# Side-chain swaps in a minibinder against 2-iminobutanoate/2-iminopropanoate deaminase

The starting design is a helical minibinder of 63 residues that sits against surface loops of 2-iminobutanoate/2-iminopropanoate deaminase from Actinomycetes. All structures and outcomes here are model predictions, and none comes from experiment.

Target sequence: MNDIVGHTDRAPRPAGPYSQSRRRGSVVACAGQAGIRADGSVAEGFVLQFRQTLENLRETLAASGADLTDVIQVRVFLTDPAQFAEMNEVYADFFTDPLPVRTTVTVTLPAPLLVEADLLAVVAD

Starting binder sequence: DPDLLDEGSLRVVLWRAEQAAKYEGTDDIAAVFLDIGENLDPEILEKKLENFKEFAKRYYAEQ

In silico complex, binder last:
Amino acid sequence: MNDIVGHTDRAPRPAGPYSQSRRRGSVVACAGQAGIRADGSVAEGFVLQFRQTLENLRETLAASGADLTDVIQVRVFLTDPAQFAEMNEVYADFFTDPLPVRTTVTVTLPAPLLVEADLLAVVAD
Amino acid sequence: DPDLLDEGSLRVVLWRAEQAAKYEGTDDIAAVFLDIGENLDPEILEKKLENFKEFAKRYYAEQ
Repeated sequence: MNDIVGHTDRAPRPAGPYSQSRRRGSVVACAGQAGIRADGSVAEGFVLQFRQTLENLRETLAASGADLTDVIQVRVFLTDPAQFAEMNEVYADFFTDPLPVRTTVTVTLPAPLLVEADLLAVVAD
Repeated sequence: DPDLLDEGSLRVVLWRAEQAAKYEGTDDIAAVFLDIGENLDPEILEKKLENFKEFAKRYYAEQ
């Protein structure tokens, strides 16, 4: 069974007892990412933060041998539901048909973070 | 100064360092900063660490 503890210096290191991503067989799960660059800087504004979030997830997916085309489920956590339209615009640059399923909810995040996301992927043979 | 984090970024780094320190059973946030910060030129890292410590002192004084 392919078993990977995914780690990359190209995304923020974990801030606690968790892995950036984990792979068991064909299944990869990624821990939540926010608009934080690997150097600790926070991207300015919603669009840049969400792009950074998705780029971080791309990196942690790659650390477990997957990429965005393997993703079947995305969860997006917003601090402000008014940003839903901007979320969709950025999201469309990263995910194409067949689209993963998605859940979007409103949450509290530490300021100035505006968005977080996680995902689940299944690598096809 | 391009080697230093802005105040918003420092707030997030402090929050992340607090969570990690609590998990590891330590109150040494600066040591945790070094673990979750960048792998950098030592001189730049020392400068970032001093900036972080000054921010943390100011932040806690305002609480």

Helix 1 of the binder supplies most of the interface. Its Ser9 and Arg16 hydrogen-bond to the backbone of target Val42 and Arg13, respectively, while its Val12 nestles among target Ile36, Val42, Pro112 and Leu113. Binder Val13, Trp15, Ala20 and Tyr23 meet target Gly40, Pro110, Ala15 and Pro17, in that order. From helix 2, the backbone of Asp35 hydrogen-bonds to target Arg13.

## Ile36Phe

Binder Ile36, in helix 2, only grazes target Arg13. With phenylalanine here, predicted binding is stronger. The ring rests on target Ala15, probably because it reaches a nonpolar surface that isoleucine cannot. This mutant becomes the parent, the design on which further swaps are made and judged.

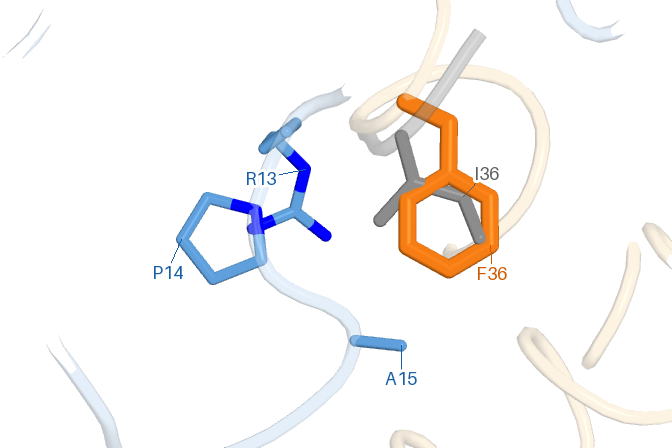
Ile36Phe beside target Arg13, Pro14 and Ala15, with the old side chain gray, the new one orange and target residues blue. In every panel, a dashed line is a polar contact in that particular model; only those that persist from model to model count as bonds in the text.

## Ala20Leu

Leucine replaces Ala20 of helix 1, which lies against target Ala15. Predicted binding is essentially unchanged, and alanine stays. Leu20 still meets Ala15, but binder Asp35, Phe36 and Asn39 lose contacts, suggesting that the added bulk rearranges the interface without net benefit.

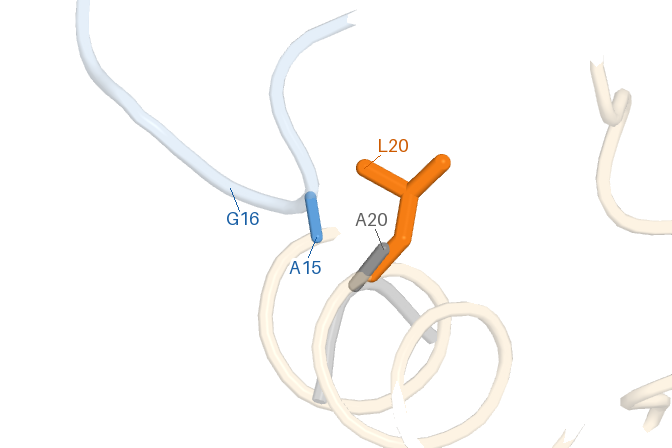
Ala20Leu with target Ala15 and Gly16.

## Ser9Phe

Binder Ser9 touches target Ser41 and hydrogen-bonds to the Val42 backbone. Swapping it for phenylalanine is expected to reduce affinity sharply. The mutant cannot be placed reliably on the target, plausibly because the ring both removes the bond and crowds the loop.

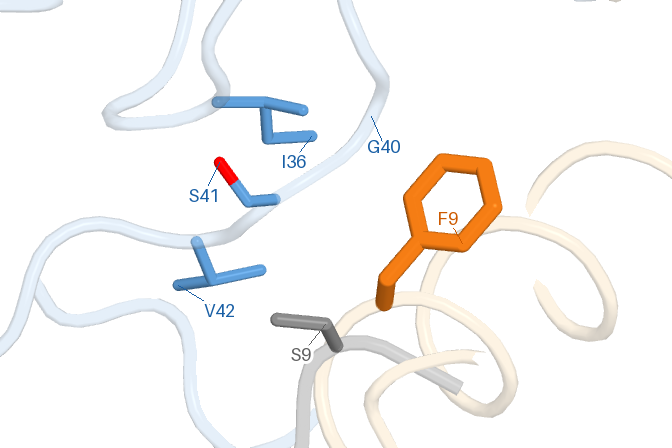
Ser9Phe with target Ile36, Gly40, Ser41 and Val42.

## Tyr23Arg

This swap puts arginine in place of binder Tyr23, which rests on target Pro17. The modelled interaction gets much weaker. Arg23 contacts Gly16 and Pro17 and hydrogen-bonds to the Gly16 backbone, but binder Ala20 and Phe36 leave target Ala15. The new bond apparently cannot replace an aromatic face against proline and the neighboring packing.

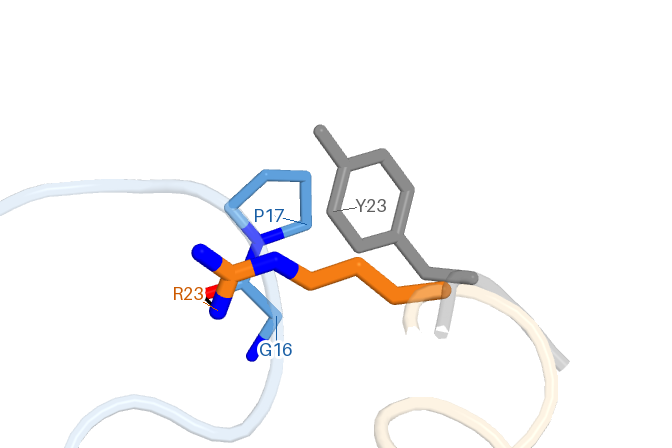
Tyr23Arg with target Gly16 and Pro17.

## Asp35Glu/Phe36Tyr

Two helix 2 residues change together: Asp35, whose backbone bonds to target Arg13, and Phe36, which covers target Ala15. The result is a large predicted loss. Glu35 keeps the backbone bond, while Tyr36 lies against Arg13 instead of Ala15. Losing that nonpolar contact may matter, but neither swap can be blamed alone.

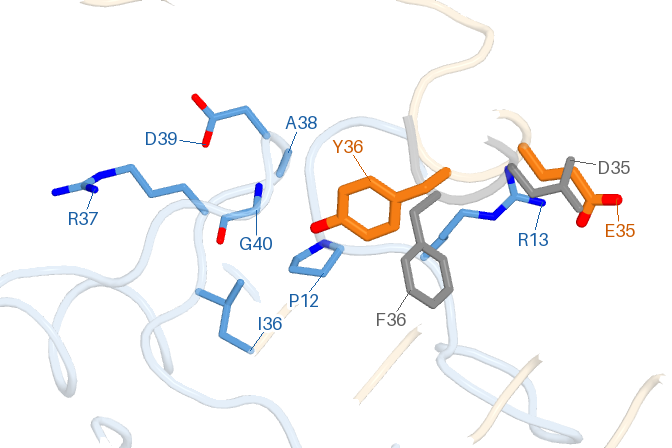
Asp35Glu/Phe36Tyr with target Pro12, Arg13 and Ile36 through Gly40.

## Ser9Thr

Threonine adds a methyl group to binder Ser9, beside target Ser41 and Val42, while retaining a hydroxyl. Predicted binding is far weaker, and no dependable bound arrangement emerges. A hydroxyl alone seems insufficient, and the site may lack room for a branch.

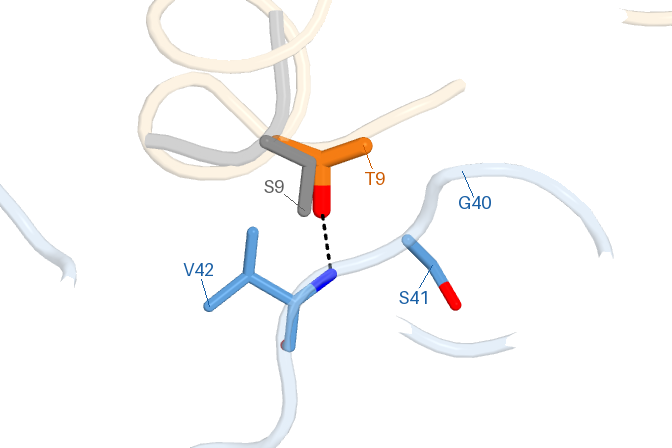
Ser9Thr with target Gly40, Ser41 and Val42.

## Phe36Tyr/Lys48Arg

This mutant alters binder Phe36, on target Ala15, and Lys48 of helix 3, which forms a salt bridge with target Asp39. Expected affinity stays about level, so the parent is retained. Arg48 preserves the bridge, and Tyr36 turns to target Asp39 and Gly40. Binder Arg16 and Tyr23 gain contacts, while Asp35 and Asn39 lose hydrogen bonds. Tyrosine at position 36 thus appears tolerable in some contexts.

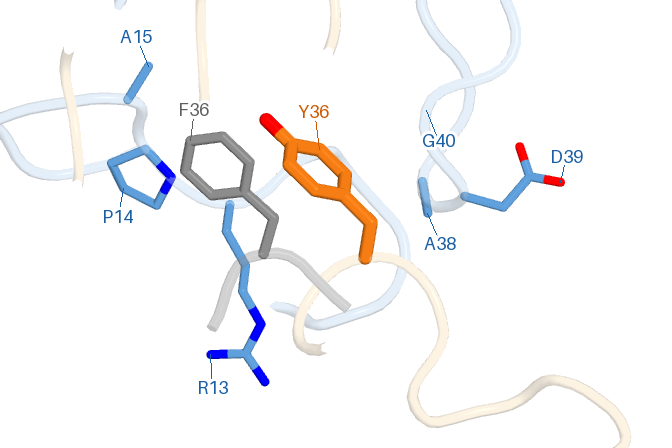
Phe36Tyr with target Arg13 through Ala15 and Ala38 through Gly40.

## Tyr23Met

Methionine takes the place of binder Tyr23 against target Pro17. The swap is predicted to impair binding severely. Met23 still reaches the proline, though binder Leu5 loses target Gly40. Together with the arginine mutant, this suggests that a flexible chain is a poor substitute for a flat ring here.

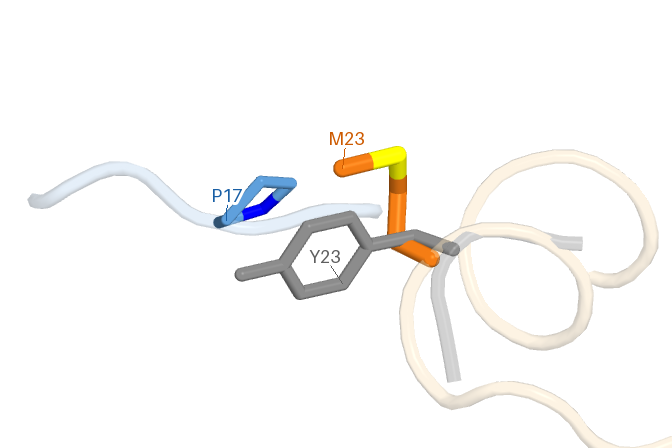
Tyr23Met with target Pro17.

## Lys48Val

Binder Lys48, the salt-bridge partner of target Asp39, becomes valine. A large predicted loss follows. Val48 makes no lasting target contact, and binder Leu5 and Asn39 also lose packing. Since the mutant carrying arginine holds level, a long, positive side chain is probably what this position needs.

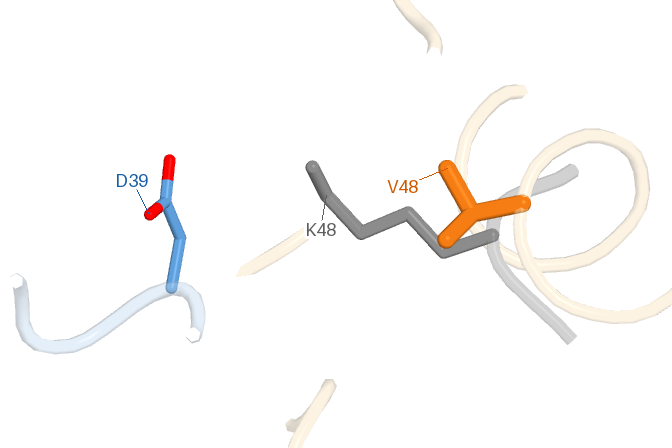
Lys48Val with target Asp39.

## Ser9Ile

Isoleucine replaces binder Ser9, the hydrogen-bond partner of target Val42. The modelled interaction becomes far weaker, with no well-defined placement of the binder. Isoleucine is branched like threonine and has no hydroxyl, so the result fits a tight, polar site.

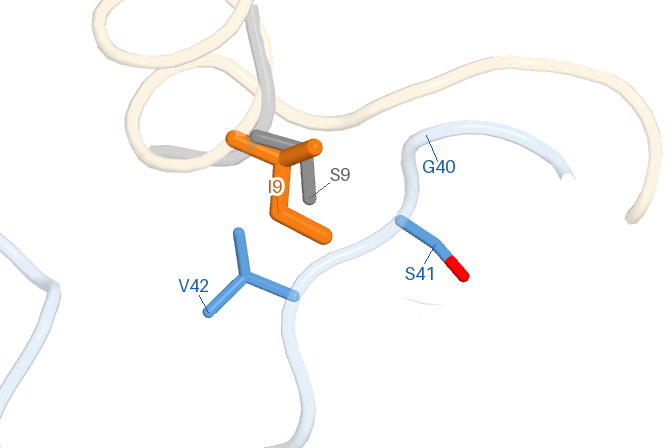
Ser9Ile, laid onto the parent's pose, with target Gly40, Ser41 and Val42.

## Gly8Val

Gly8 in helix 1 makes only glancing contact with target Pro112. Valine at this position is expected to reduce affinity greatly. The binder's placement becomes uncertain, perhaps because a branched side chain prevents the helix from approaching closely.

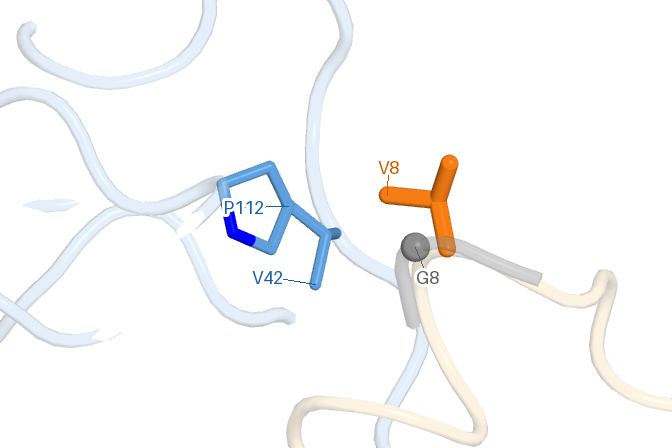
Gly8Val with target Val42 and Pro112.

## Gln19Glu

This swap adds a negative charge at Gln19 of helix 1, which just brushes target Ala15. Predicted binding hardly moves, and the swap is not kept. Glu19 is equally peripheral and appears to have no charged partner on the target.

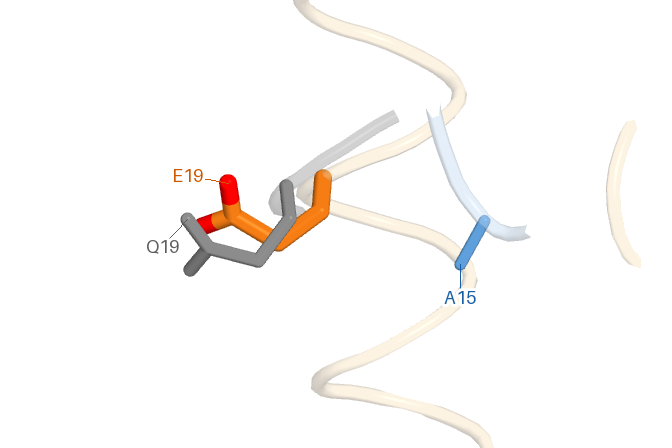
Gln19Glu with target Ala15.

## Gly8Trp

Tryptophan replaces binder Gly8 at the edge of target Pro112. Predicted binding is much weaker, and the model finds no convincing bound position. Aromatic rings often stack well on proline, but there is probably too little space here.

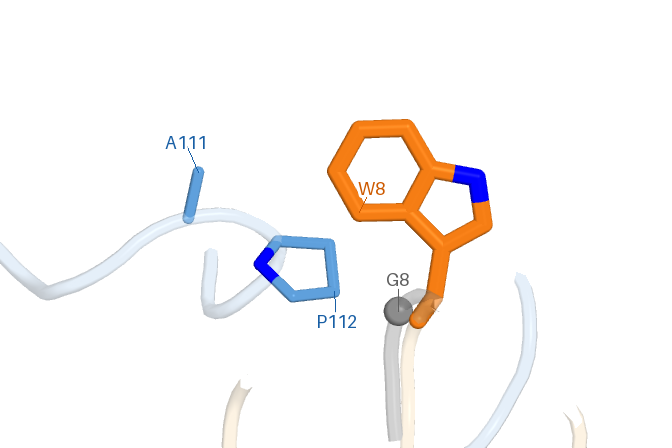
Gly8Trp with target Ala111 and Pro112.

## Gly8Asn/Val32Leu

Binder Gly8, near target Pro112, changes along with Val32 of helix 2, which has no persistent target contact. The pair is predicted to impair binding. Asn8 presses on Pro112 and Leu32 skims target Arg13, but the binder shifts, and its Asp35, Phe36 and Asn39 lose contacts. Crowding at position 8 would fit the other swaps there, although Leu32 may contribute.

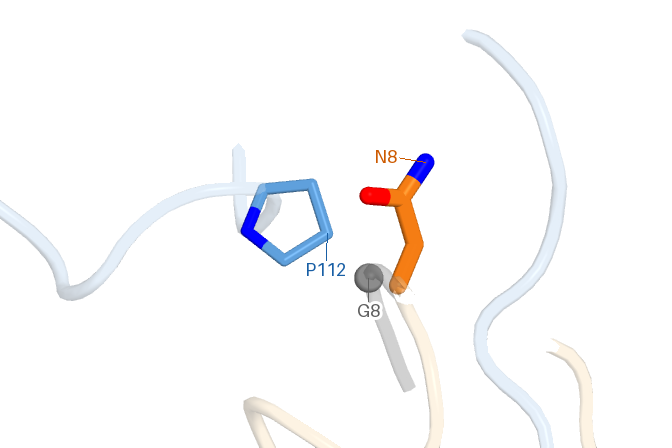
Gly8Asn with target Pro112.

## Gly37Phe

Gly37 in helix 2 has no regular contact with the target. When it becomes phenylalanine, the modelled interaction gets stronger. The ring lies over target Asp39 and Gly40, where the absence of a side chain on glycine likely leaves backbone open to a flat partner. The mutant, carrying Phe36 and Phe37, is the new parent.

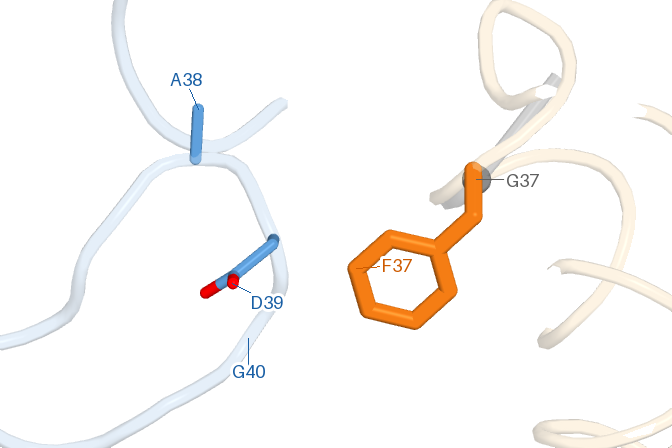
Gly37Phe with target Ala38, Asp39 and Gly40.

## Glu38Gln

Glu38, in a binder loop, lies along target Arg13 and forms a salt bridge with it. Glutamine leaves expected affinity much the same, and the parent stands. Gln38 keeps the packing without the bridge, which implies that this charge pair adds little.

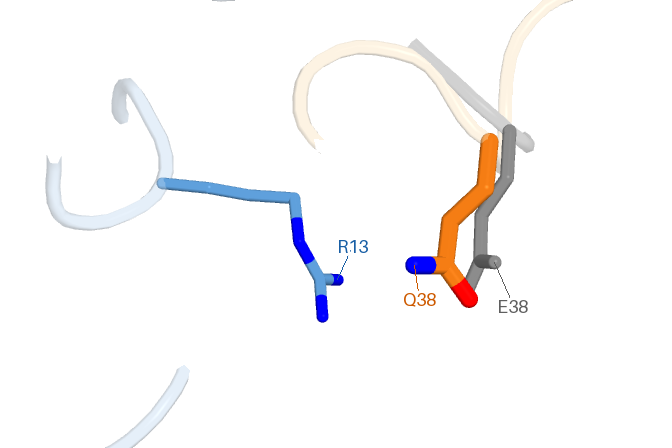
Glu38Gln with target Arg13.

## Trp15Leu/Asp35Arg

These swaps replace binder Trp15, on target Pro110, and binder Asp35, bonded through its backbone to target Arg13. There is no clear predicted gain or loss, and neither is carried forward. Leu15 still covers Pro110, Arg35 scarcely reaches Arg13, and binder Arg11 gains a hydrogen bond to the backbone of target Ala111. These changes may offset one another.

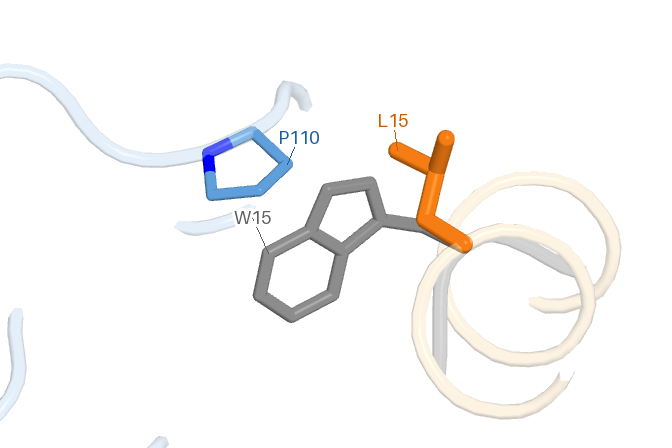
Trp15Leu with target Pro110.

## Glu38Leu

Leucine replaces binder Glu38, the charged partner of target Arg13. Predicted binding is about the same, so glutamate remains. Leu38 has only marginal contact with Arg13, suggesting that the packing, like the salt bridge, is dispensable.

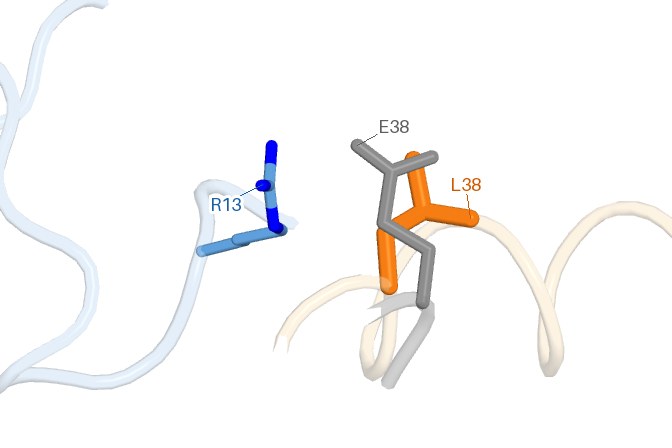
Glu38Leu with target Arg13.

## Ala17Leu/Asn51Gln

This mutant changes Ala17 in helix 1 and Asn51 in helix 3, neither of which consistently touches the target. The pair is expected to enhance affinity, and both swaps are kept. The new side chains also stay off the target, yet binder Arg16, Tyr23 and Phe36 gain packing against target Ile36, Gly16 and Arg13, respectively. Direct contacts do not explain the result; altered packing within the binder might, but neither swap is tested alone.

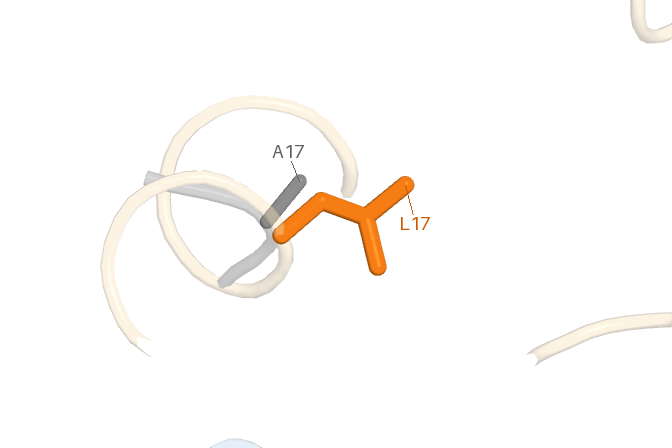
Ala17Leu, with no target residue near enough to be drawn.

## Ala17Leu/Ile36Phe/Gly37Phe/Asn51Gln

The best design combines these four swaps. Its predicted binding is far stronger than that of the starting design, and its interface is modelled with confidence.

Final binder sequence: DPDLLDEGSLRVVLWRLEQAAKYEGTDDIAAVFLDFFENLDPEILEKKLEQFKEFAKRYYAEQ

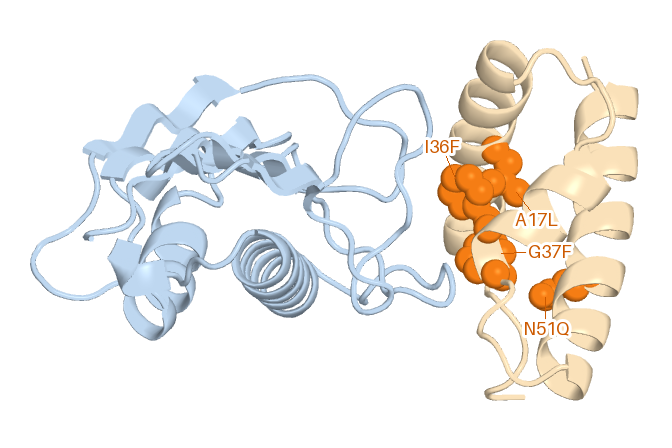
The final complex, with the target pale blue, the binder pale orange and the side chains that differ from the start as orange spheres.

The predictions favor a binder whose first helix lies close to the target loops, with glycine at position 8, serine at 9 bonding to the backbone of target Val42, and tyrosine at 23 on target Pro17. Binder Val12 and Arg16 supply nonpolar packing and another bond to the target backbone, though neither is varied. In helix 2, phenylalanines at 36 and 37 are favored for covering target Arg13 through Ala15 and Asp39 through Gly40. A long, positive side chain at binder position 48 pairs with target Asp39, and Leu17 with Gln51 appears to help indirectly.

Binder positions 19, 20 and 38 tolerate the swaps tried without predicted benefit. The changes to avoid, according to the predictions, are added bulk at 8 or 9, a flexible chain in place of the ring at 23, and a short, nonpolar residue at 48.